The site on the neck protein posed a problem of mixed chemistry. Its helices presented a long stretch of aliphatic and aromatic side chains, interrupted by charged and polar groups and bordered by loops. A binder had to cover the oily surface while accommodating groups that would otherwise be bonded to water.

The target sequence was: MRMATIKEALDNVTAFVNGFEGEIQNTMDSNKSLVREFVTEQLYSGVNGNDKPLRPTYLNDPWFATDEAGKWKNNAKGYAKMKKRITKPTPSFQGYPARDIYTPNLIITGEFYDSIRVSSSSKGLKIETRGSDIGPDIERKYGSAILGVGGKSREYFLKYVLNPALKNYFSKFGVL

The starting design, a minibinder of 68 residues, was: MLEYIIALAKILIKAADPEFIDEVYEAVRKALDNQYRYFKLFISREEFRRIQEEVDKIFEEYKKKNGS

Folding the sequences together gives this model.
Amino acid sequence: MRMATIKEALDNVTAFVNGFEGEIQNTMDSNKSLVREFVTEQLYSGVNGNDKPLRPTYLNDPWFATDEAGKWKNNAKGYAKMKKRITKPTPSFQGYPARDIYTPNLIITGEFYDSIRVSSSSKGLKIETRGSDIGPDIERKYGSAILGVGGKSREYFLKYVLNPALKNYFSKFGVL
Amino acid sequence: MLEYIIALAKILIKAADPEFIDEVYEAVRKALDNQYRYFKLFISREEFRRIQEEVDKIFEEYKKKNGS
Repeated sequence: MRMATIKEALDNVTAFVNGFEGEIQNTMDSNKSLVREFVTEQLYSGVNGNDKPLRPTYLNDPWFATDEAGKWKNNAKGYAKMKKRITKPTPSFQGYPARDIYTPNLIITGEFYDSIRVSSSSKGLKIETRGSDIGPDIERKYGSAILGVGGKSREYFLKYVLNPALKNYFSKFGVL
Repeated sequence: MLEYIIALAKILIKAADPEFIDEVYEAVRKALDNQYRYFKLFISREEFRRIQEEVDKIFEEYKKKNGS
């Protein structure tokens, strides 16, 4: 009960703490696809990870003055109408409102959305674009916050994913 | 989230022999601090500091009640 029980008690503490770490790691690893969905749903609503709308709007985008705009040259309003039709503004599941039709959502074919990846490493979760030549140009134009987790997404994750997982872990020990 | 981290500390304190409470504290803080790599996506640095401070407070109060 003296020295042997001290080692056993330390081992039990270590095992319990490791179980806590394991629960967090498993929760994050099991929900990488949800974190990716936060980012794509934010962009579909026209917002970035700082909860700011994407800018410039179509009305203020100099691209529409260039020959690269093709049939949309000098017709940002027509472009916005087309984008409303093919990417109908809708609210996100985590609570962002439907985007304004003049706010970009970075989708025509979905290539940029398809390039977004969430990975786990010793440094935590990382959100990046992979396998897309246009990713760096889009980040340069609209800012790196387009790959961030916004406030409503954070609230959703804490409420419906992380807090329930921790509650479940601790309920097994009669604490909660 | 804060309440669940506090629960972790309280469970471990109840199981700990006062003789090695410092070792328990170090294990808890190391585990908590290591998880910031994930938490930083979802909570502010200031909120995380509040959690760390609450854990420290729990162990200091235990040591005062059960010192030497």

All structures were modeled, and every effect on binding is an estimate from those models that has not been tested by experiment. Each step edited the running best and was compared with it.

The first step, F39→L, changed a residue in binder helix 2 whose ring lay against target I24 and L162. The result was a predicted gain, and the variant became the running best. The leucine only grazed target M28 and L162, but binder Y38 gained a hydrogen bond to the backbone of target S121 and binder F42 reached target R154. The smaller side chain may have let its neighbors settle more favorably.

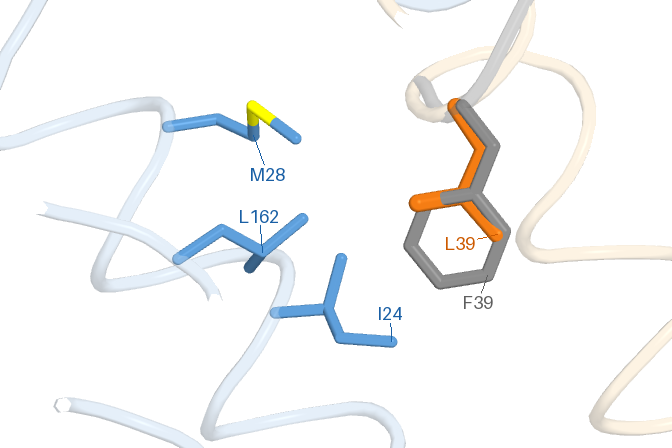
F39→L is shown with the old side chain in gray, the new one in orange, and target I24, M28 and L162 in blue. Here and below, any dashes link polar atoms that lie close in one sampled model; some don't hold up in repeat predictions, and the text doesn't count them.

V55→A shortened a residue in binder helix 3 that had no lasting contact with the target. This variant was predicted to bind more weakly. The alanine also stayed clear of the target, yet binder Y38 lost its hydrogen bond to target S120 and its contact with L125. The valine may have supported the binder's fold, though the contacts gave no direct explanation.

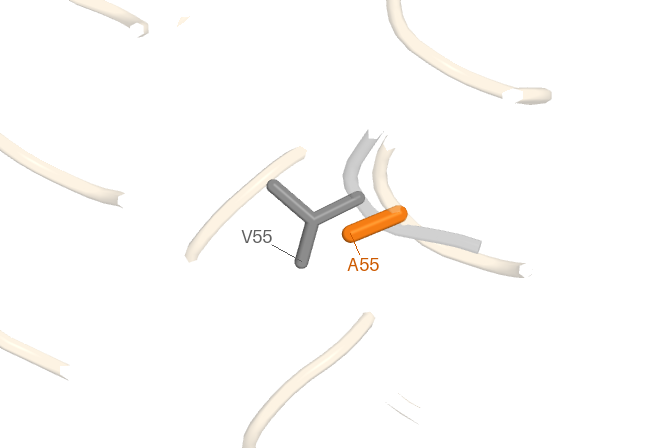
V55→A is shown with no target residue near enough to be drawn.

The next step combined R37→Y and F42→Y. Binder R37 had hydrogen-bonded to the backbone of target S122 and rested on K123 and G124, while F42, in a binder loop, sat among target M28, R154, F157 and L158. A large predicted loss followed, and the binder could no longer be placed reliably on the target. Removing a hydrogen bond or burying a hydroxyl could each have been costly, but the effects could not be separated.

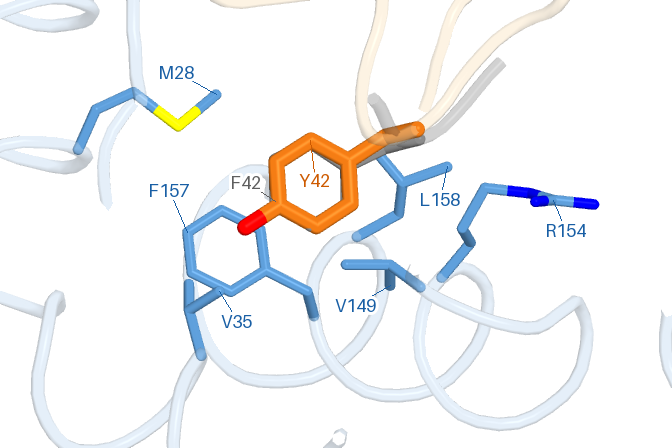
F42→Y is shown with target M28, V35, V149, R154, F157 and L158.

E19→Y was then paired with F42→Y. Binder loop residue E19 had formed a salt bridge with target R2, and F42 occupied the same largely nonpolar pocket. The pair was predicted to bind far more weakly, again with no dependable model of the complex. Suspicion fell on the shared tyrosine at binder position 42, whose hydroxyl may have lacked a partner, although that edit was never made alone.

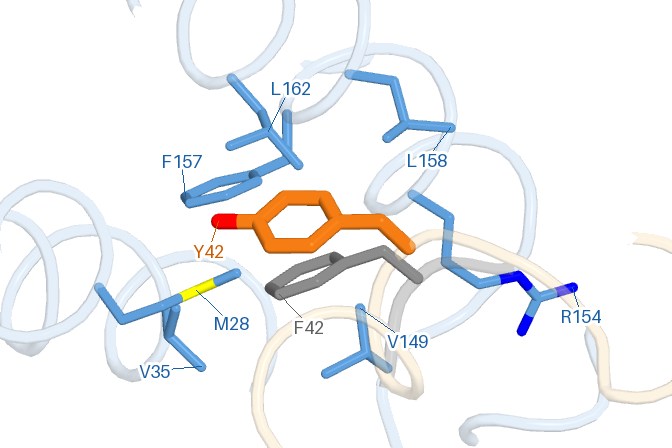
F42→Y is shown with the variant laid onto the earlier design's pose, beside target M28, V35, V149, R154, F157, L158 and L162.

I11→V and Y38→F each trimmed a small group. I11, in binder helix 1, had touched target F16, F170 and V175. Y38, in helix 2, had lain against target Q25, M28, G124 and L125 and hydrogen-bonded to S120 and the S121 backbone. Predicted binding was essentially unchanged, and the running best was retained. The valine kept only target V175, while the phenylalanine kept the ring's packing without its hydrogen bonds. Those bonds apparently added little, unless the edits offset each other.

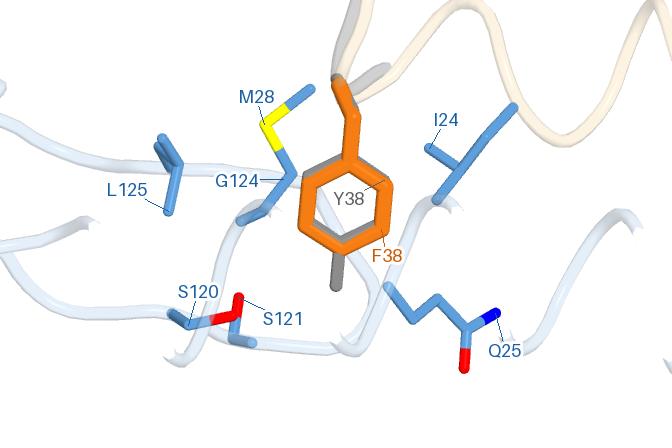
Y38→F is shown with target I24, Q25, M28, S120, S121, G124 and L125.

F42→W enlarged the binder ring that sat against target M28, R154, F157 and L158. It brought a predicted loss. The tryptophan kept those partners and added target V35, F38 and V149, but binder Y38 lost its hydrogen bond to target S120. The bulkier ring may have fitted only by displacing its surroundings, so that wider contact did not mean a better fit.

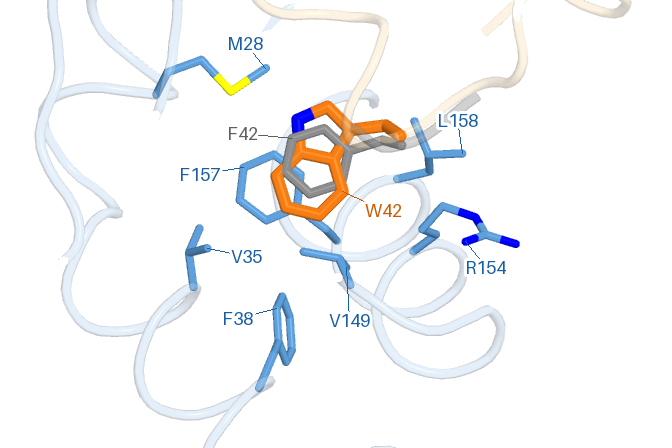
F42→W is shown among target M28, V35, F38, V149, R154, F157 and L158.

R37→W replaced the helix 2 arginine that bonded to the target S122 backbone and lay along K123 and G124. Binding was predicted to be weaker. The tryptophan touched only target K123, and binder Y38 lost its hold on target S120 and L125. A flexible hydrogen-bond donor probably suited this target loop better than a rigid ring, a reading also compatible with the earlier tyrosine there.

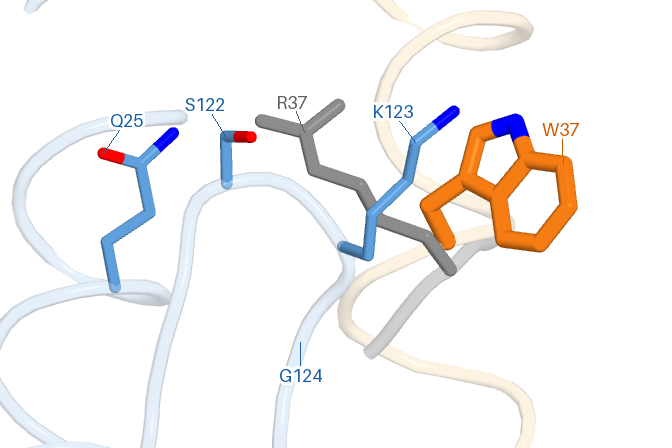
R37→W is shown beside target Q25, S122, K123 and G124.

A27→L lengthened a helix 2 side chain that had only brushed target V17. The design was predicted to bind far more tightly and became the running best. The leucine made only light contact with target V13, T14 and V17, but binder F20 now reached target A9 and L10, and binder N34 hydrogen-bonded to target E21. Filling a gap may have seated helix 2 better, though the leucine's own contacts hardly explained so large an effect.

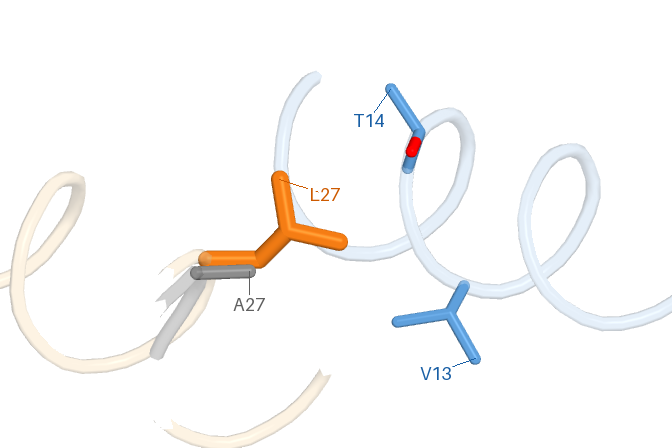
A27→L is shown with target V13 and T14.

L8→V and F20→V shrank two nonpolar binder residues. L8, in helix 1, had nestled against target F16, F20 and F170, and the binder's own F20, in a loop, had covered target I6, A9 and L10. Together they gave a predicted loss. Binder V8 traded target F20 for V175, binder V20 lost target A9, and binder M1 and Y4 came away from target L166. Thinner hydrophobic coverage was a plausible cause, with neither edit singled out by this step.

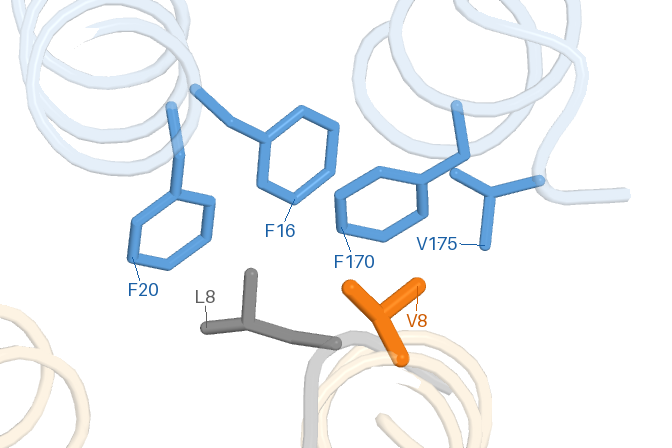
L8→V is shown with target F16, F20, F170 and V175.

I11→R came with L39→F, a return to the starting residue. Binder I11 had rested on target F16, F170 and V175, while L39 skimmed target I24, M28 and L162. The predicted loss was large. The arginine left both aromatic rings and merely grazed target F173, G174 and V175, while the phenylalanine again met target I24 and L162. A charge probably suited that oily patch poorly, but undoing the first step may also have contributed.

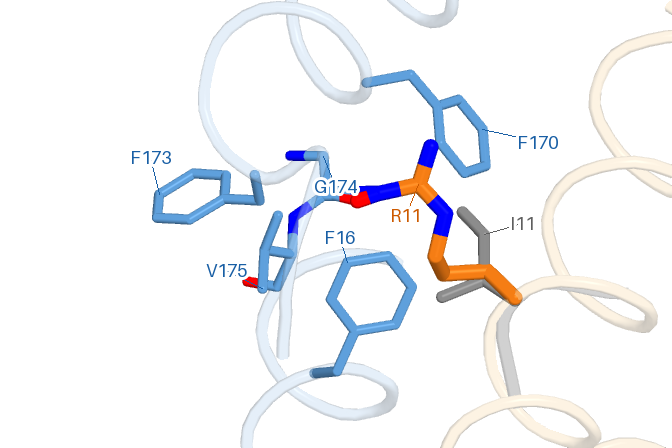
I11→R is shown with target F16, F170, F173, G174 and V175.

Q35→V replaced a helix 2 glutamine that hydrogen-bonded to target E21 and leaned on E21 and I24. Predicted binding stayed about level, and the edit was not carried forward. The valine kept the packing without the hydrogen bond, while elsewhere binder L12 gained target V17 and binder I5 lost target F20. The bond was perhaps worth little, or the shifted packing made up for it.

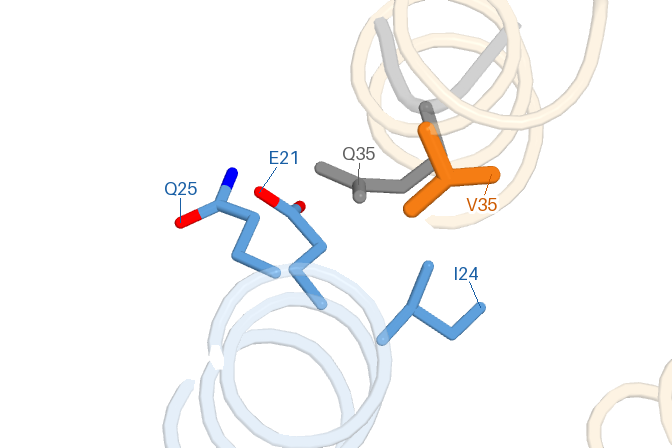
Q35→V is shown beside target E21, I24 and Q25.

Q35→K put a positive charge in place of the same glutamine, next to target E21 and I24. This variant was predicted to bind far more weakly. The lysine touched both and hydrogen-bonded to target Q25, but formed no salt bridge with E21. Binder N34 lost its bond to target E21, and binder F20 lost target L10. The long, charged chain may have unsettled helix 2 without finding a compensating ion pair.

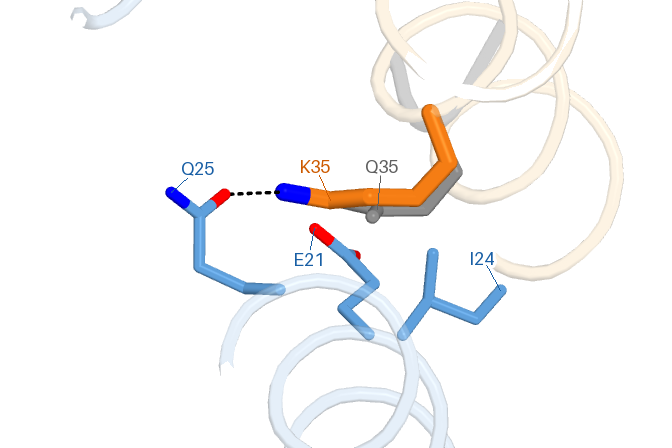
Q35→K is shown beside target E21, I24 and Q25.

Y38→Q removed the binder ring that lay on target Q25, M28, G124 and L125 and bonded to S120. The outcome was a predicted loss. The glutamine turned to target E21 and I24, hydrogen-bonding to the E21 backbone, while binder A31 lost target E21 and binder V24 lost target V13. The new bond apparently did not repay the packing given up.

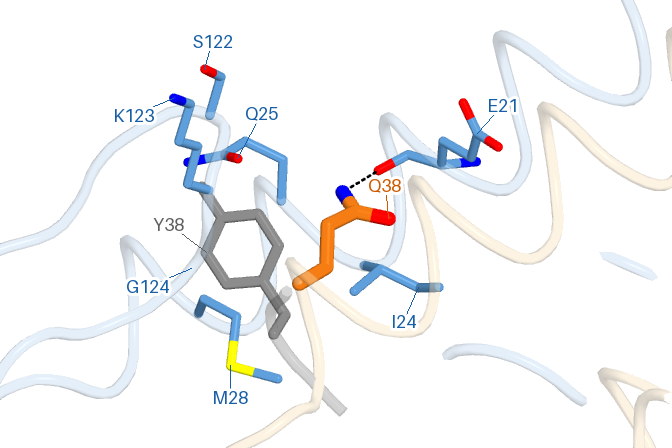
Y38→Q is shown with target E21, I24, Q25, M28, S122, K123 and G124.

L8→V was next made alone, at the binder leucine lodged among target F16, F20 and F170. It produced a large predicted loss. The valine fell short of target F20, and binder Y4, I5 and I11 lost target L166, F20 and F16, respectively. A shorter, beta-branched residue, also less favorable in a helix, probably loosened this whole face. The milder loss in the earlier pair suggested that F20→V had cushioned the effect.

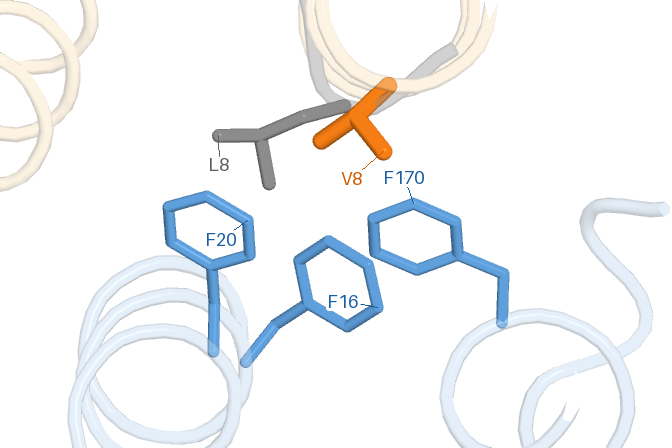
L8→V is shown with target F16, F20 and F170.

F42→Q put an amide where the binder ring had met target M28, F157 and L158. Much weaker binding was predicted, and no trustworthy placement of the binder emerged, so new contacts could not be read. Taken with the tyrosine and tryptophan variants, this suggested a pocket suited to a wholly nonpolar group of about phenylalanine's size.

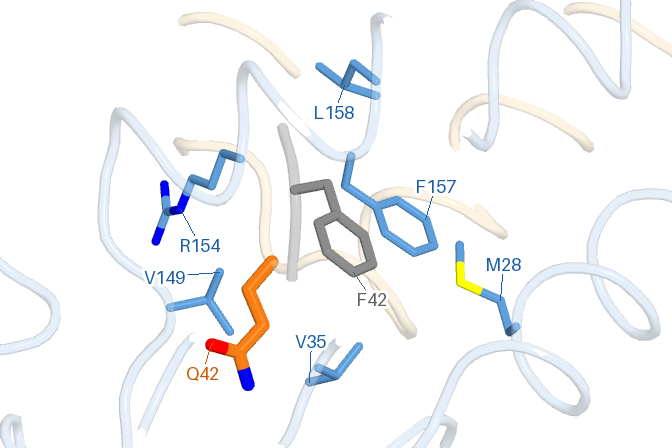
F42→Q is shown with the variant laid onto the earlier design's pose, beside target M28, V35, V149, R154, F157 and L158.

A31→S was combined with Y38→Q, both in helix 2. Binder A31 had touched target E21, and Y38 had spanned target Q25, M28, G124 and L125 while bonding to S120. The pair was predicted to bind more tightly and became the running best. The serine hydrogen-bonded to target E21, the glutamine rested on target I24, and binder Q35 shifted from target E21 to F20. Since Y38→Q alone had been a predicted loss, the serine made the difference, probably by giving the carboxylate a well-placed donor. Whether it would have helped with the tyrosine still present was not tested.

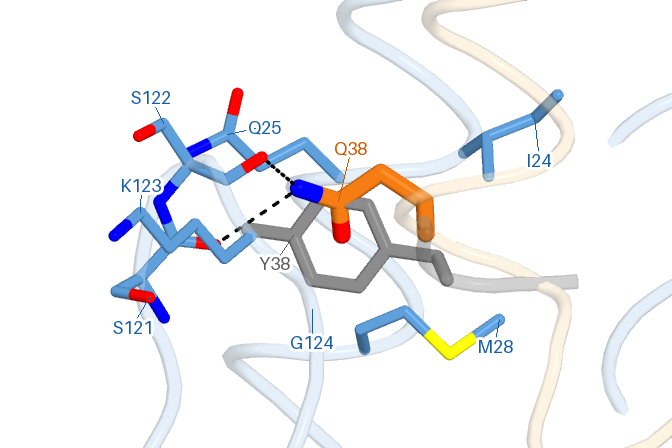
Y38→Q is shown with target I24, Q25, M28, S121, S122, K123 and G124.

That design, carrying A27→L, A31→S, Y38→Q and F39→L, was the best overall. Its interface was modeled with confidence, and it was predicted to bind far more tightly than the start.

Its sequence was: MLEYIIALAKILIKAADPEFIDEVYELVRKSLDNQYRQLKLFISREEFRRIQEEVDKIFEEYKKKNGS

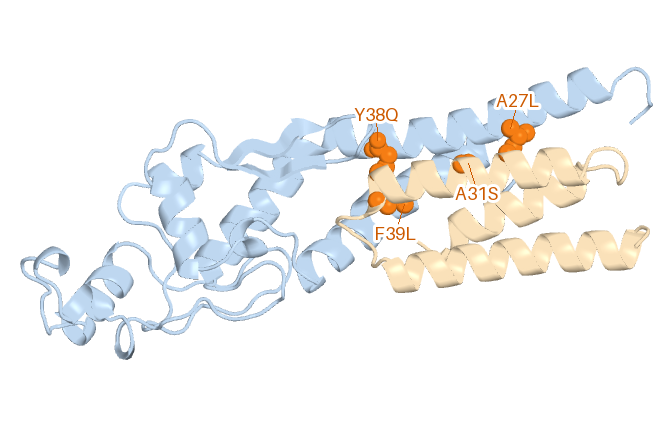
The whole final complex is shown with the target in pale blue, the binder in pale orange, and the side chains that differ from the start as orange spheres.

The predictions favored a binder anchored by closely fitted nonpolar side chains: leucine at position 8 against target F16, F20 and F170, and phenylalanine at 42 in the pocket around target M28 and F157. Binder Y4, I11 and F20 extended that coverage, though none was tested alone. Along binder helix 2, they favored leucine over alanine at 27 and leucine over phenylalanine at 39. They also favored a small hydrogen-bond donor at 31 facing target E21, at least alongside glutamine at 38, while position 35 accepted glutamine or valine.

The predictions argued against shortening binder L8, placing a larger or more polar group at 42, lysine at 35, an aromatic ring in place of R37, glutamine at 38 without the serine at 31, and alanine at 55 despite its lack of steady target contact. A charge at binder position 11 was probably also best avoided, though that evidence came only from a paired edit.